The target is translation initiation factor IF-1 from Ruegeria pomeroyi.

Target sequence: MAKEDTLEFPGVVKELLPNATFRVELENGHEIIAHTAGKMRKNRIRVLAGDKVQVEMTPYDLTKGRINYRFK

Starting binder sequence: SEETYRQVLELLRRVRRPRHMRAILRAFRRFAEAIPDPAARRELLRLVREAERRGDLQALFRNYVRVAAPVSPGIYFFMFFIRKFVRRLLQ

Every structure here is modeled, and every verdict on binding is a prediction drawn from those models rather than a measurement.

## Design 1: Phe80→Ile

Phe80, on helix 5 of the starting binder, rests against the target's Asn28. Replacing it with isoleucine is predicted to be advantageous. Ile80 lies against target Glu27 instead, while binder Phe81 gains target Met57 and binder Arg30 loses its packing with target Pro59. The smaller side chain may let the helix settle more comfortably. This design becomes the current lead.

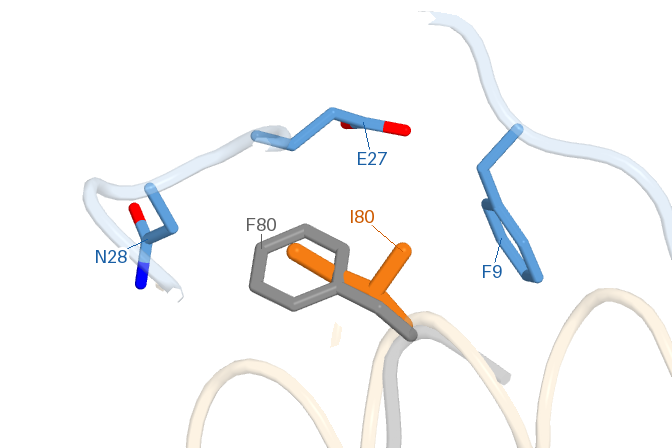
Phe80→Ile beside target Phe9, Glu27 and Asn28, with the old side chain in gray, the new one in orange and target residues in blue. Here and below, any dashes link polar atoms that lie close in one sampled model; the text follows the consensus of the predictions, so the two can differ.

## Design 2: Arg88→Leu

Further along helix 5, binder Arg88 hydrogen bonds to the backbone of target Lys3 and Thr6 and leans on Leu7. Leucine here is predicted to be damaging. The variant cannot be placed reliably on the target, so its contacts are unknown. Leucine's side chain cannot form those hydrogen bonds, though that need not be the cause.

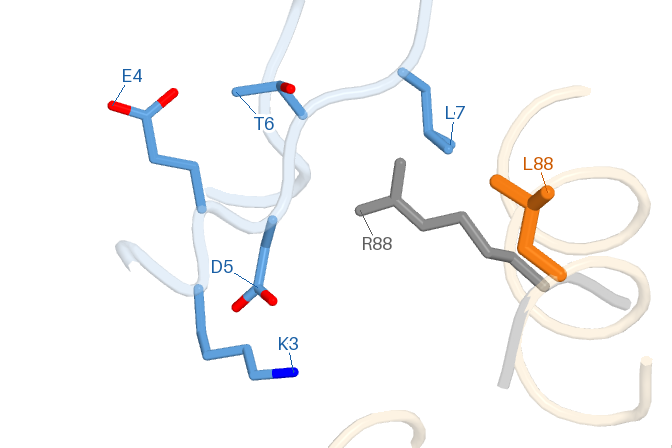
Arg88→Leu alongside the target stretch from Lys3 to Leu7.

## Design 3: Phe77→Leu

The ring of binder Phe77, also on helix 5, sits among target Phe9, Leu26, His30 and Met57. The substitution is predicted to be damaging, and no dependable model of the complex emerges. Leucine is still hydrophobic, but probably covers this partly aromatic patch less well than a broad, flat ring.

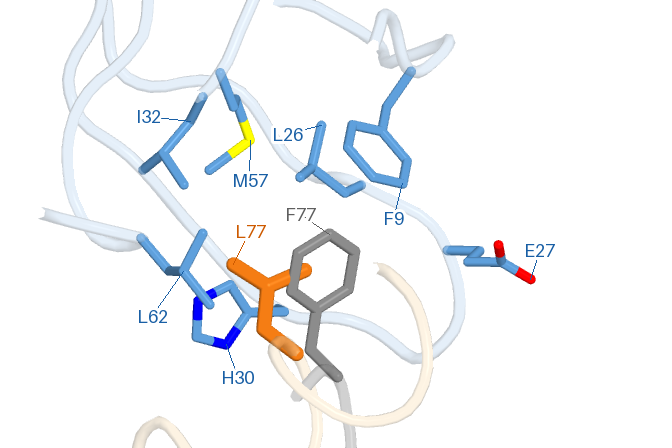
Phe77→Leu among target residues including Phe9, Leu26, His30 and Met57.

## Design 4: Arg26→Ile and Phe81→Tyr

On binder helix 2, Arg26 forms a salt bridge with target Asp5, and both touches and hydrogen bonds to Tyr60. Binder Phe81 contacts target Leu7, Phe9, Met57, Thr58, Pro59 and Leu62. Together, the substitutions are predicted to be severely damaging, and the binding arrangement becomes uncertain. One removes polar contacts and the other brings a hydroxyl to a largely nonpolar surface, so either or both could be responsible.

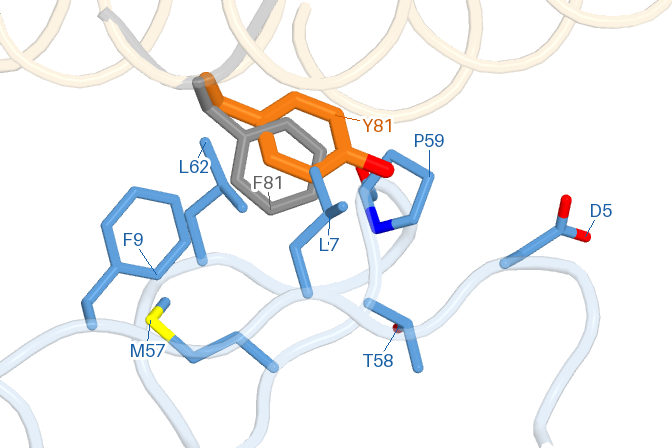
Phe81→Tyr, with the variant overlaid on the earlier design's pose, near target Leu7, Phe9, Met57, Pro59 and Leu62.

## Design 5: Phe81→Val

This time binder Phe81 changes alone, giving up the ring that spans target Leu7, Phe9, Met57, Thr58, Pro59 and Leu62. Valine is predicted to be strongly advantageous. It keeps only Phe9, Pro59 and Leu62 of those partners. Elsewhere, binder Ala27 gains target Tyr60, and binder Arg88 leaves target Leu7.

A plausible reading is that the ring is too bulky here, and that valine lets helices 2 and 5 seat better. Touching more residues does not necessarily mean fitting better. The current lead now carries Ile80 and Val81.

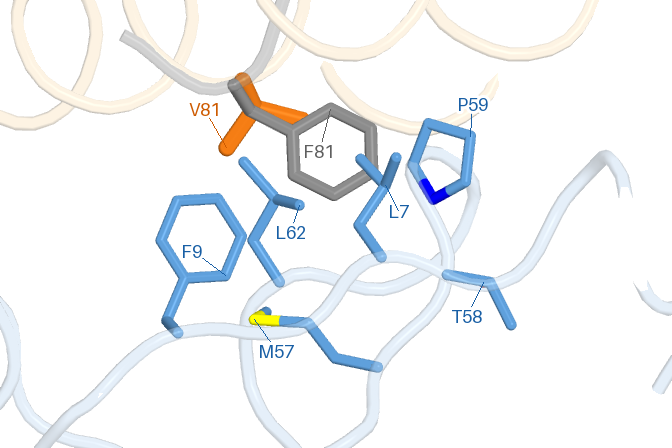
Phe81→Val facing target Leu7, Phe9, Met57, Thr58, Pro59 and Leu62.

## Design 6: Arg88→Ser

In the current lead, Arg88 hydrogen bonds to the target backbone at Lys3 and Thr6 and lies against Glu4. Serine is predicted to be tolerated, with no clear change, although it only grazes target Leu7. Those hydrogen bonds therefore seem dispensable, at least with Val81 present. The lead keeps arginine.

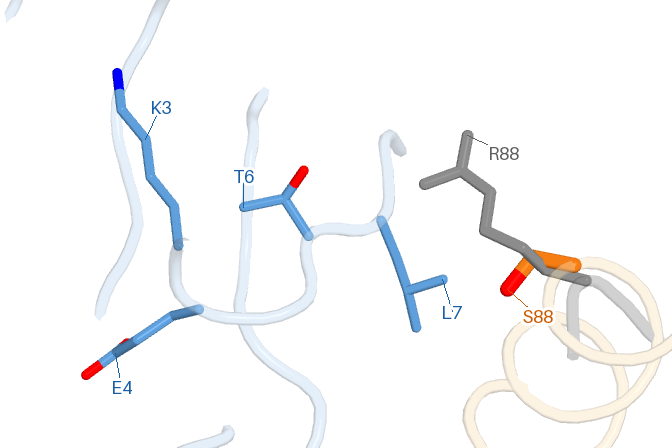
Arg88→Ser near target Lys3, Glu4, Thr6 and Leu7.

## Design 7: Lys84→Trp

Binder Lys84, on helix 5, runs across target Leu7 and Phe9 and donates a hydrogen bond to the backbone of Glu8. A tryptophan in its place is predicted to be highly damaging. The ring still meets Leu7 and Phe9, but the hydrogen bond is gone. Lysine likely suits the site by combining a slim nonpolar stem with a polar tip, and tryptophan's bulk may add to the cost.

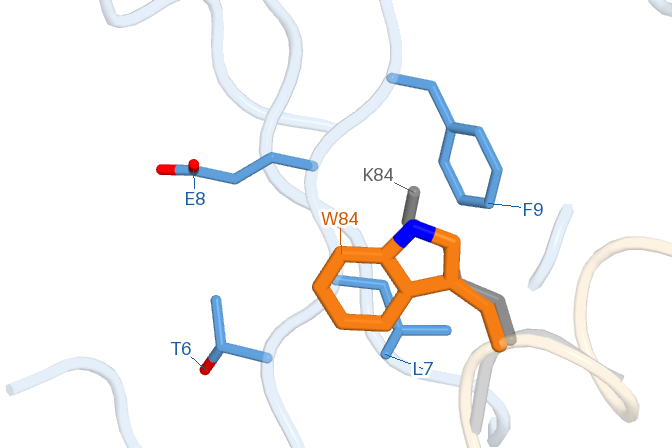
Lys84→Trp against target Thr6, Leu7, Glu8 and Phe9.

## Design 8: Ala39→Glu

Ala39 sits on binder helix 3 and has no consistent contact with the target. The prediction is that glutamate is tolerated and essentially neutral. It finds no partner either, which probably explains the result. Binder Arg30 gains a hydrogen bond to the backbone of target Tyr60, and binder Lys84 gains packing with target Glu8, but without net benefit. The substitution is not kept.

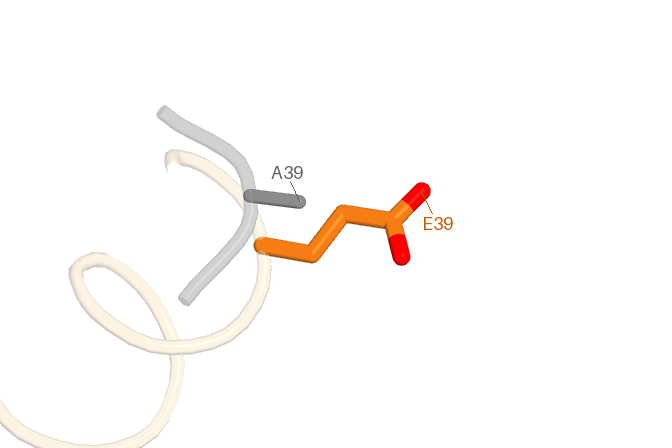
Ala39→Glu, with no target residue near enough to be drawn.

## Design 9: Arg26→Tyr and Phe77→Ser

Binder Arg26 now rests on target Tyr60, while binder Phe77 contacts target Phe9, Leu26, Glu27, His30 and Leu62. This pair is predicted to be very damaging, leaving no trustworthy bound structure. Given design 3, losing the Phe77 ring is the natural suspect, but the effect of Tyr26 cannot be separated from it.

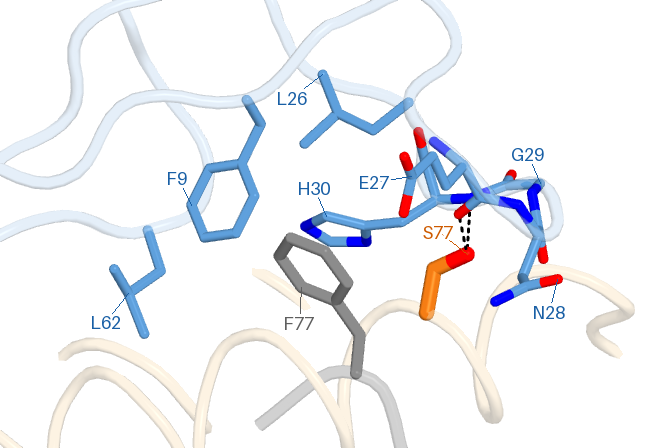
Phe77→Ser among target residues including Phe9, Leu26, Glu27, His30 and Leu62.

## Design 10: Arg88→Tyr

An aromatic ring replaces the binder arginine that reaches target Glu4 and the backbone of Lys3 and Thr6. The exchange is predicted to be tolerated, leaving the current lead in place. Tyr88 lies against target Asp5 and Leu7, and binder Phe85 picks up target Tyr60. New packing may offset the lost hydrogen bonds, though the serine result suggests there is little to offset.

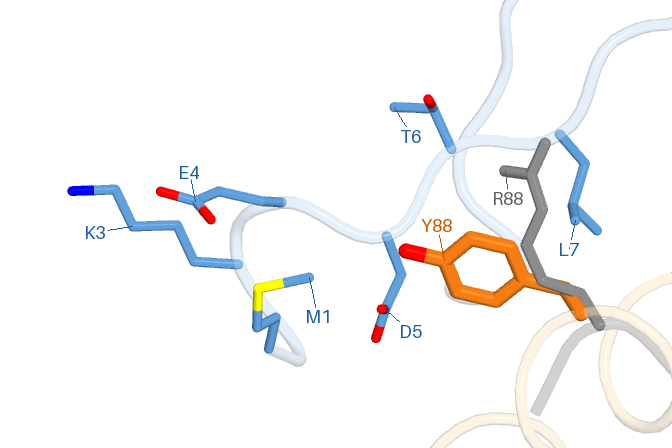
Arg88→Tyr beside target Met1 and the stretch from Lys3 to Leu7.

## Design 11: Val81→Tyr

Binder Val81 nestles against target Phe9, Pro59 and Leu62. Tyrosine is predicted to be severely damaging, and the variant has no convincing placement on the target. Crowding and a buried hydroxyl are the likely problems. This fits the preference for valine over phenylalanine, and suggests that Tyr81 contributes to the result in design 4.

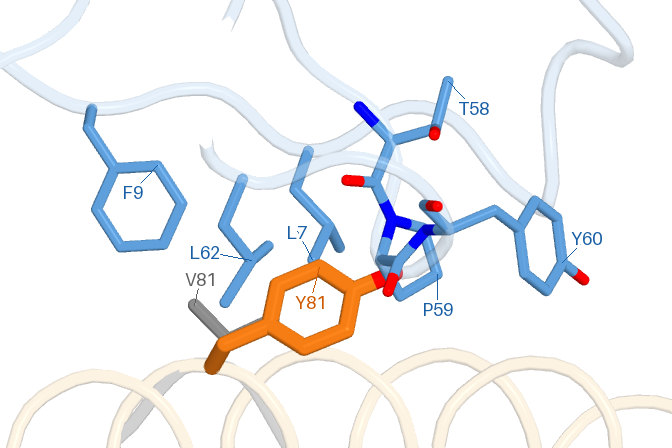
Val81→Tyr, with the variant overlaid on the earlier design's pose, near target Leu7, Phe9, Pro59 and Leu62.

## Design 12: Phe85→Ala

One helical turn from Val81, binder Phe85 covers target Asp5, Leu7 and Pro59. Cutting it back to alanine is predicted to be strongly damaging. Only a faint contact with Leu7 remains, so the ring presumably buries surface that a methyl group cannot reach.

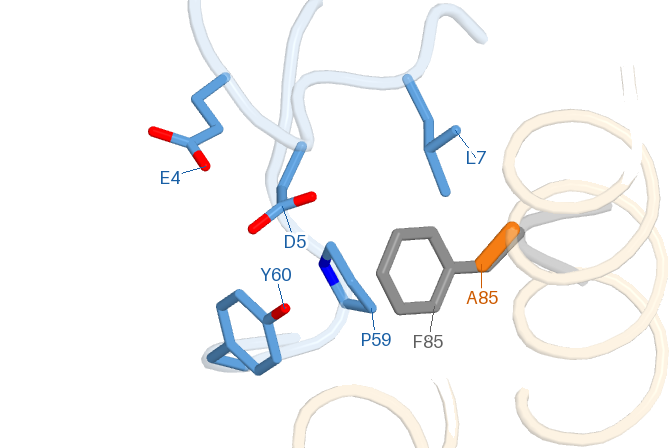
Phe85→Ala opposite target Glu4, Asp5, Leu7, Pro59 and Tyr60.

## Design 13: Ala23→Tyr and Leu89→Lys

Both binder residues are peripheral: Ala23 on helix 2 just reaches target Tyr60, and Leu89 on helix 5 brushes target Glu4. The combination is predicted to be tolerated, without enough difference to be kept. Tyr23 skims target Glu4, Asp5 and Tyr60, and Lys89 forms a salt bridge with Asp5. An exposed ion pair may gain little over contact with water, or the substitutions may offset each other.

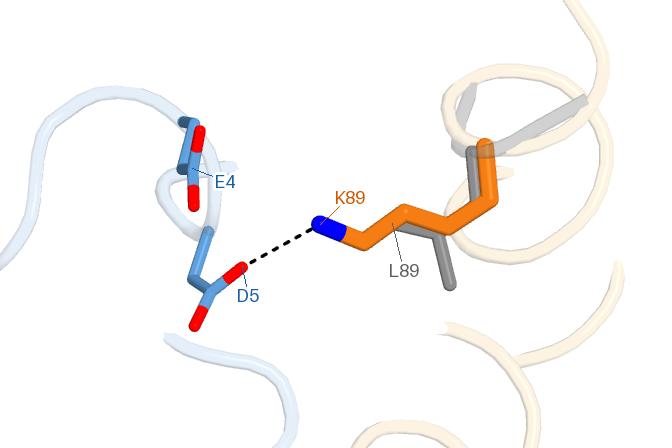
Leu89→Lys next to target Glu4 and Asp5.

## Design 14: Phe77→Leu

The substitution from design 3 returns with Val81 present, where binder Phe77 touches target Phe9, Leu26, Glu27, His30 and Leu62. Once again it is predicted to be damaging. Leu77 retains only His30 and Leu62, and binder Lys84 loses target Leu7. This supports the idea that leucine is too small to span the patch.

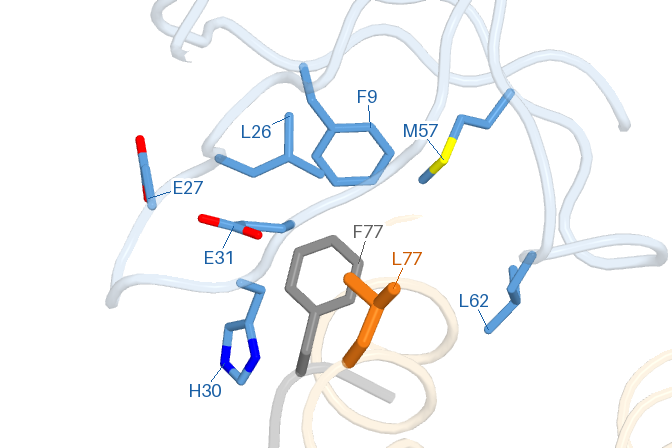
Phe77→Leu amid target residues including Phe9, Leu26, Glu27, His30 and Leu62.

## Design 15: Arg19→Asn

Arg19, on binder helix 2, makes only glancing contact with target Glu4. Asparagine is predicted to be tolerated, on a par with the current lead. It has no lasting target contact, which suggests that the arginine contributes little.

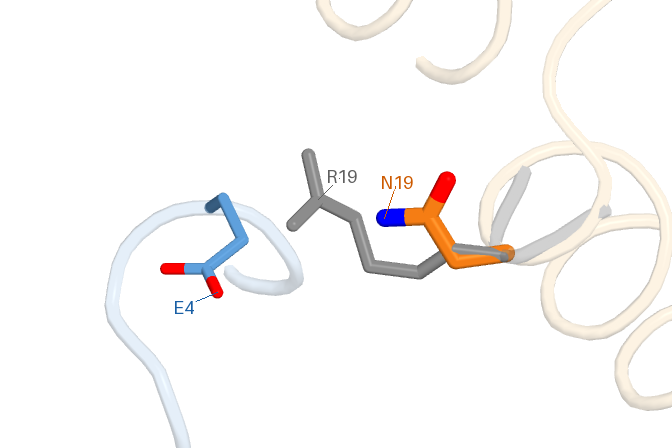
Arg19→Asn with target Glu4.

## Design 16: Arg19→Lys

Here the same binder arginine, at the fringe of target Glu4, gives way to another positive residue. This too is predicted to be tolerated, with little change. Lys19 does not engage the target steadily, and is probably too distant for a stable salt bridge.

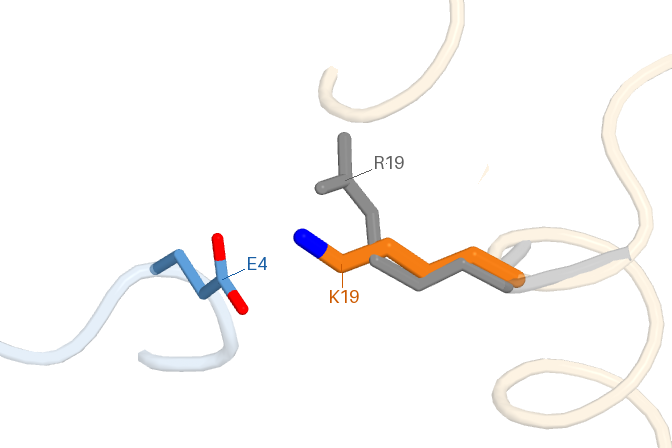
Arg19→Lys shown with target Glu4.

## Design 17: Arg19→Glu

Glutamate reverses the charge of binder Arg19, which lightly touches the acidic target Glu4. Even this is predicted to be tolerated, with no evident gain or loss. Glu19 has no regular partner on the target. Since positive, neutral and negative residues fare alike, the position appears to lie outside the working interface, and Arg19 stays.

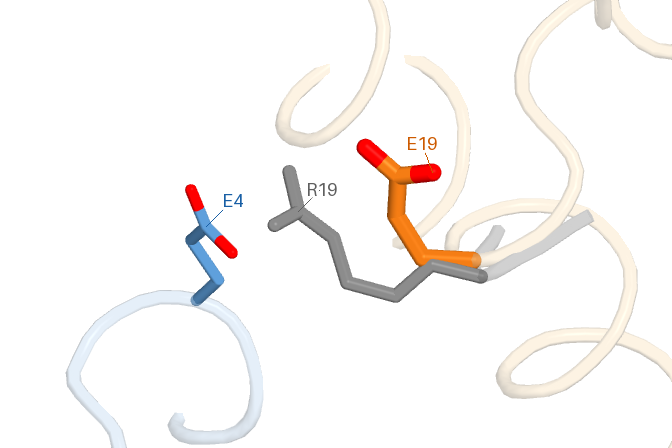
Arg19→Glu and the target's Glu4.

## Design 18: Ile80→Gly and Val81→Ile

Binder Ile80 lies against target Glu27 and Asn28, and its neighbor Val81 against target Phe9, Pro59 and Leu62. Changing both is predicted to be highly damaging. Gly80 has no steady contact, Ile81 keeps valine's partners and adds target Leu7, and binder Phe77 loses target Phe9. Glycine removes packing and tends to destabilize helices, while isoleucine could crowd position 81. Neither is tested alone, so the cause stays open.

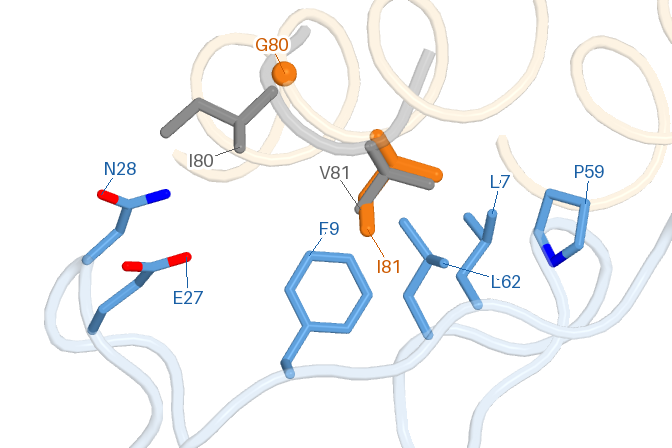
Ile80→Gly and Val81→Ile near target Leu7, Phe9, Glu27, Asn28, Pro59 and Leu62.

## Design 19: Ala23→Lys and Arg88→Lys

Binder Ala23 only brushes target Tyr60, while binder Arg88 contacts target Glu4 and hydrogen bonds to the backbone of Lys3 and Thr6. The two lysines together are predicted to be advantageous. Lys23 forms salt bridges with target Glu4 and Asp5 and also lies along Asp5, while Lys88 preserves the arginine's contacts. The new charge pairing is a plausible explanation, but neither substitution is isolated, so the credit belongs to the pair. Both enter the current lead.

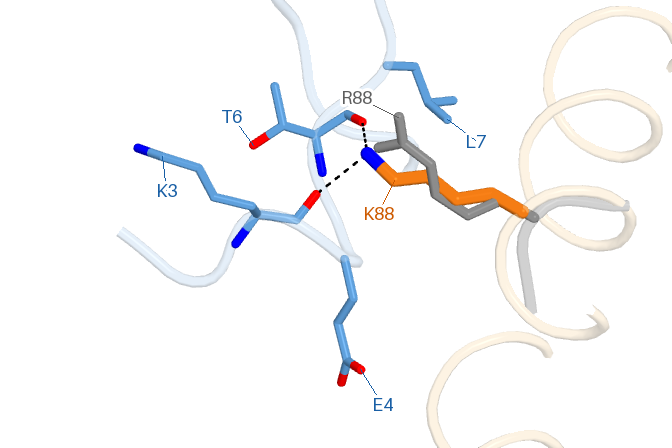
Arg88→Lys beside target Lys3, Glu4, Thr6 and Leu7.

## What the predictions favor

Design 19 is the best overall, carrying Ala23→Lys, Phe80→Ile, Phe81→Val and Arg88→Lys. Its interface is modeled with confidence, and it is predicted to be far better than the starting binder.

Final binder sequence: SEETYRQVLELLRRVRRPRHMRKILRAFRRFAEAIPDPAARRELLRLVREAERRGDLQALFRNYVRVAAPVSPGIYFFMIVIRKFVRKLLQ

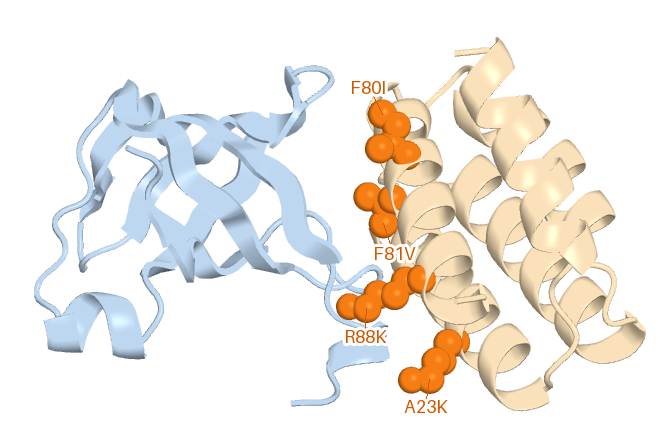
The whole final complex, with the target in pale blue, the binder in pale orange and side chains that differ from the start as orange spheres.

The predictions favor a binder whose helix 5 presents carefully sized hydrophobic side chains to the target surface around Leu7, Phe9, Pro59 and Leu62. That means broad phenylalanine rings at binder positions 77 and 85, a compact valine between them at 81, and isoleucine over phenylalanine at 80. Binder Lys84 supplies both nonpolar packing and a hydrogen bond to the backbone of target Glu8. Binder Ala27, Arg30, Phe31 and Phe78 also touch the target, but their preferences are untested.

At the edge, the models favor the pair of lysines at binder positions 23 and 88, near the target's acidic Glu4 and Asp5. Position 88 also accepts serine or tyrosine alongside Val81, though leucine is predicted to be damaging alongside Phe81. Binder positions 19 and 39 are indifferent to the substitutions tried. The predictions argue against an aromatic ring at 81, tryptophan at 84, smaller side chains at 77 or 85, and glycine at 80 combined with isoleucine at 81.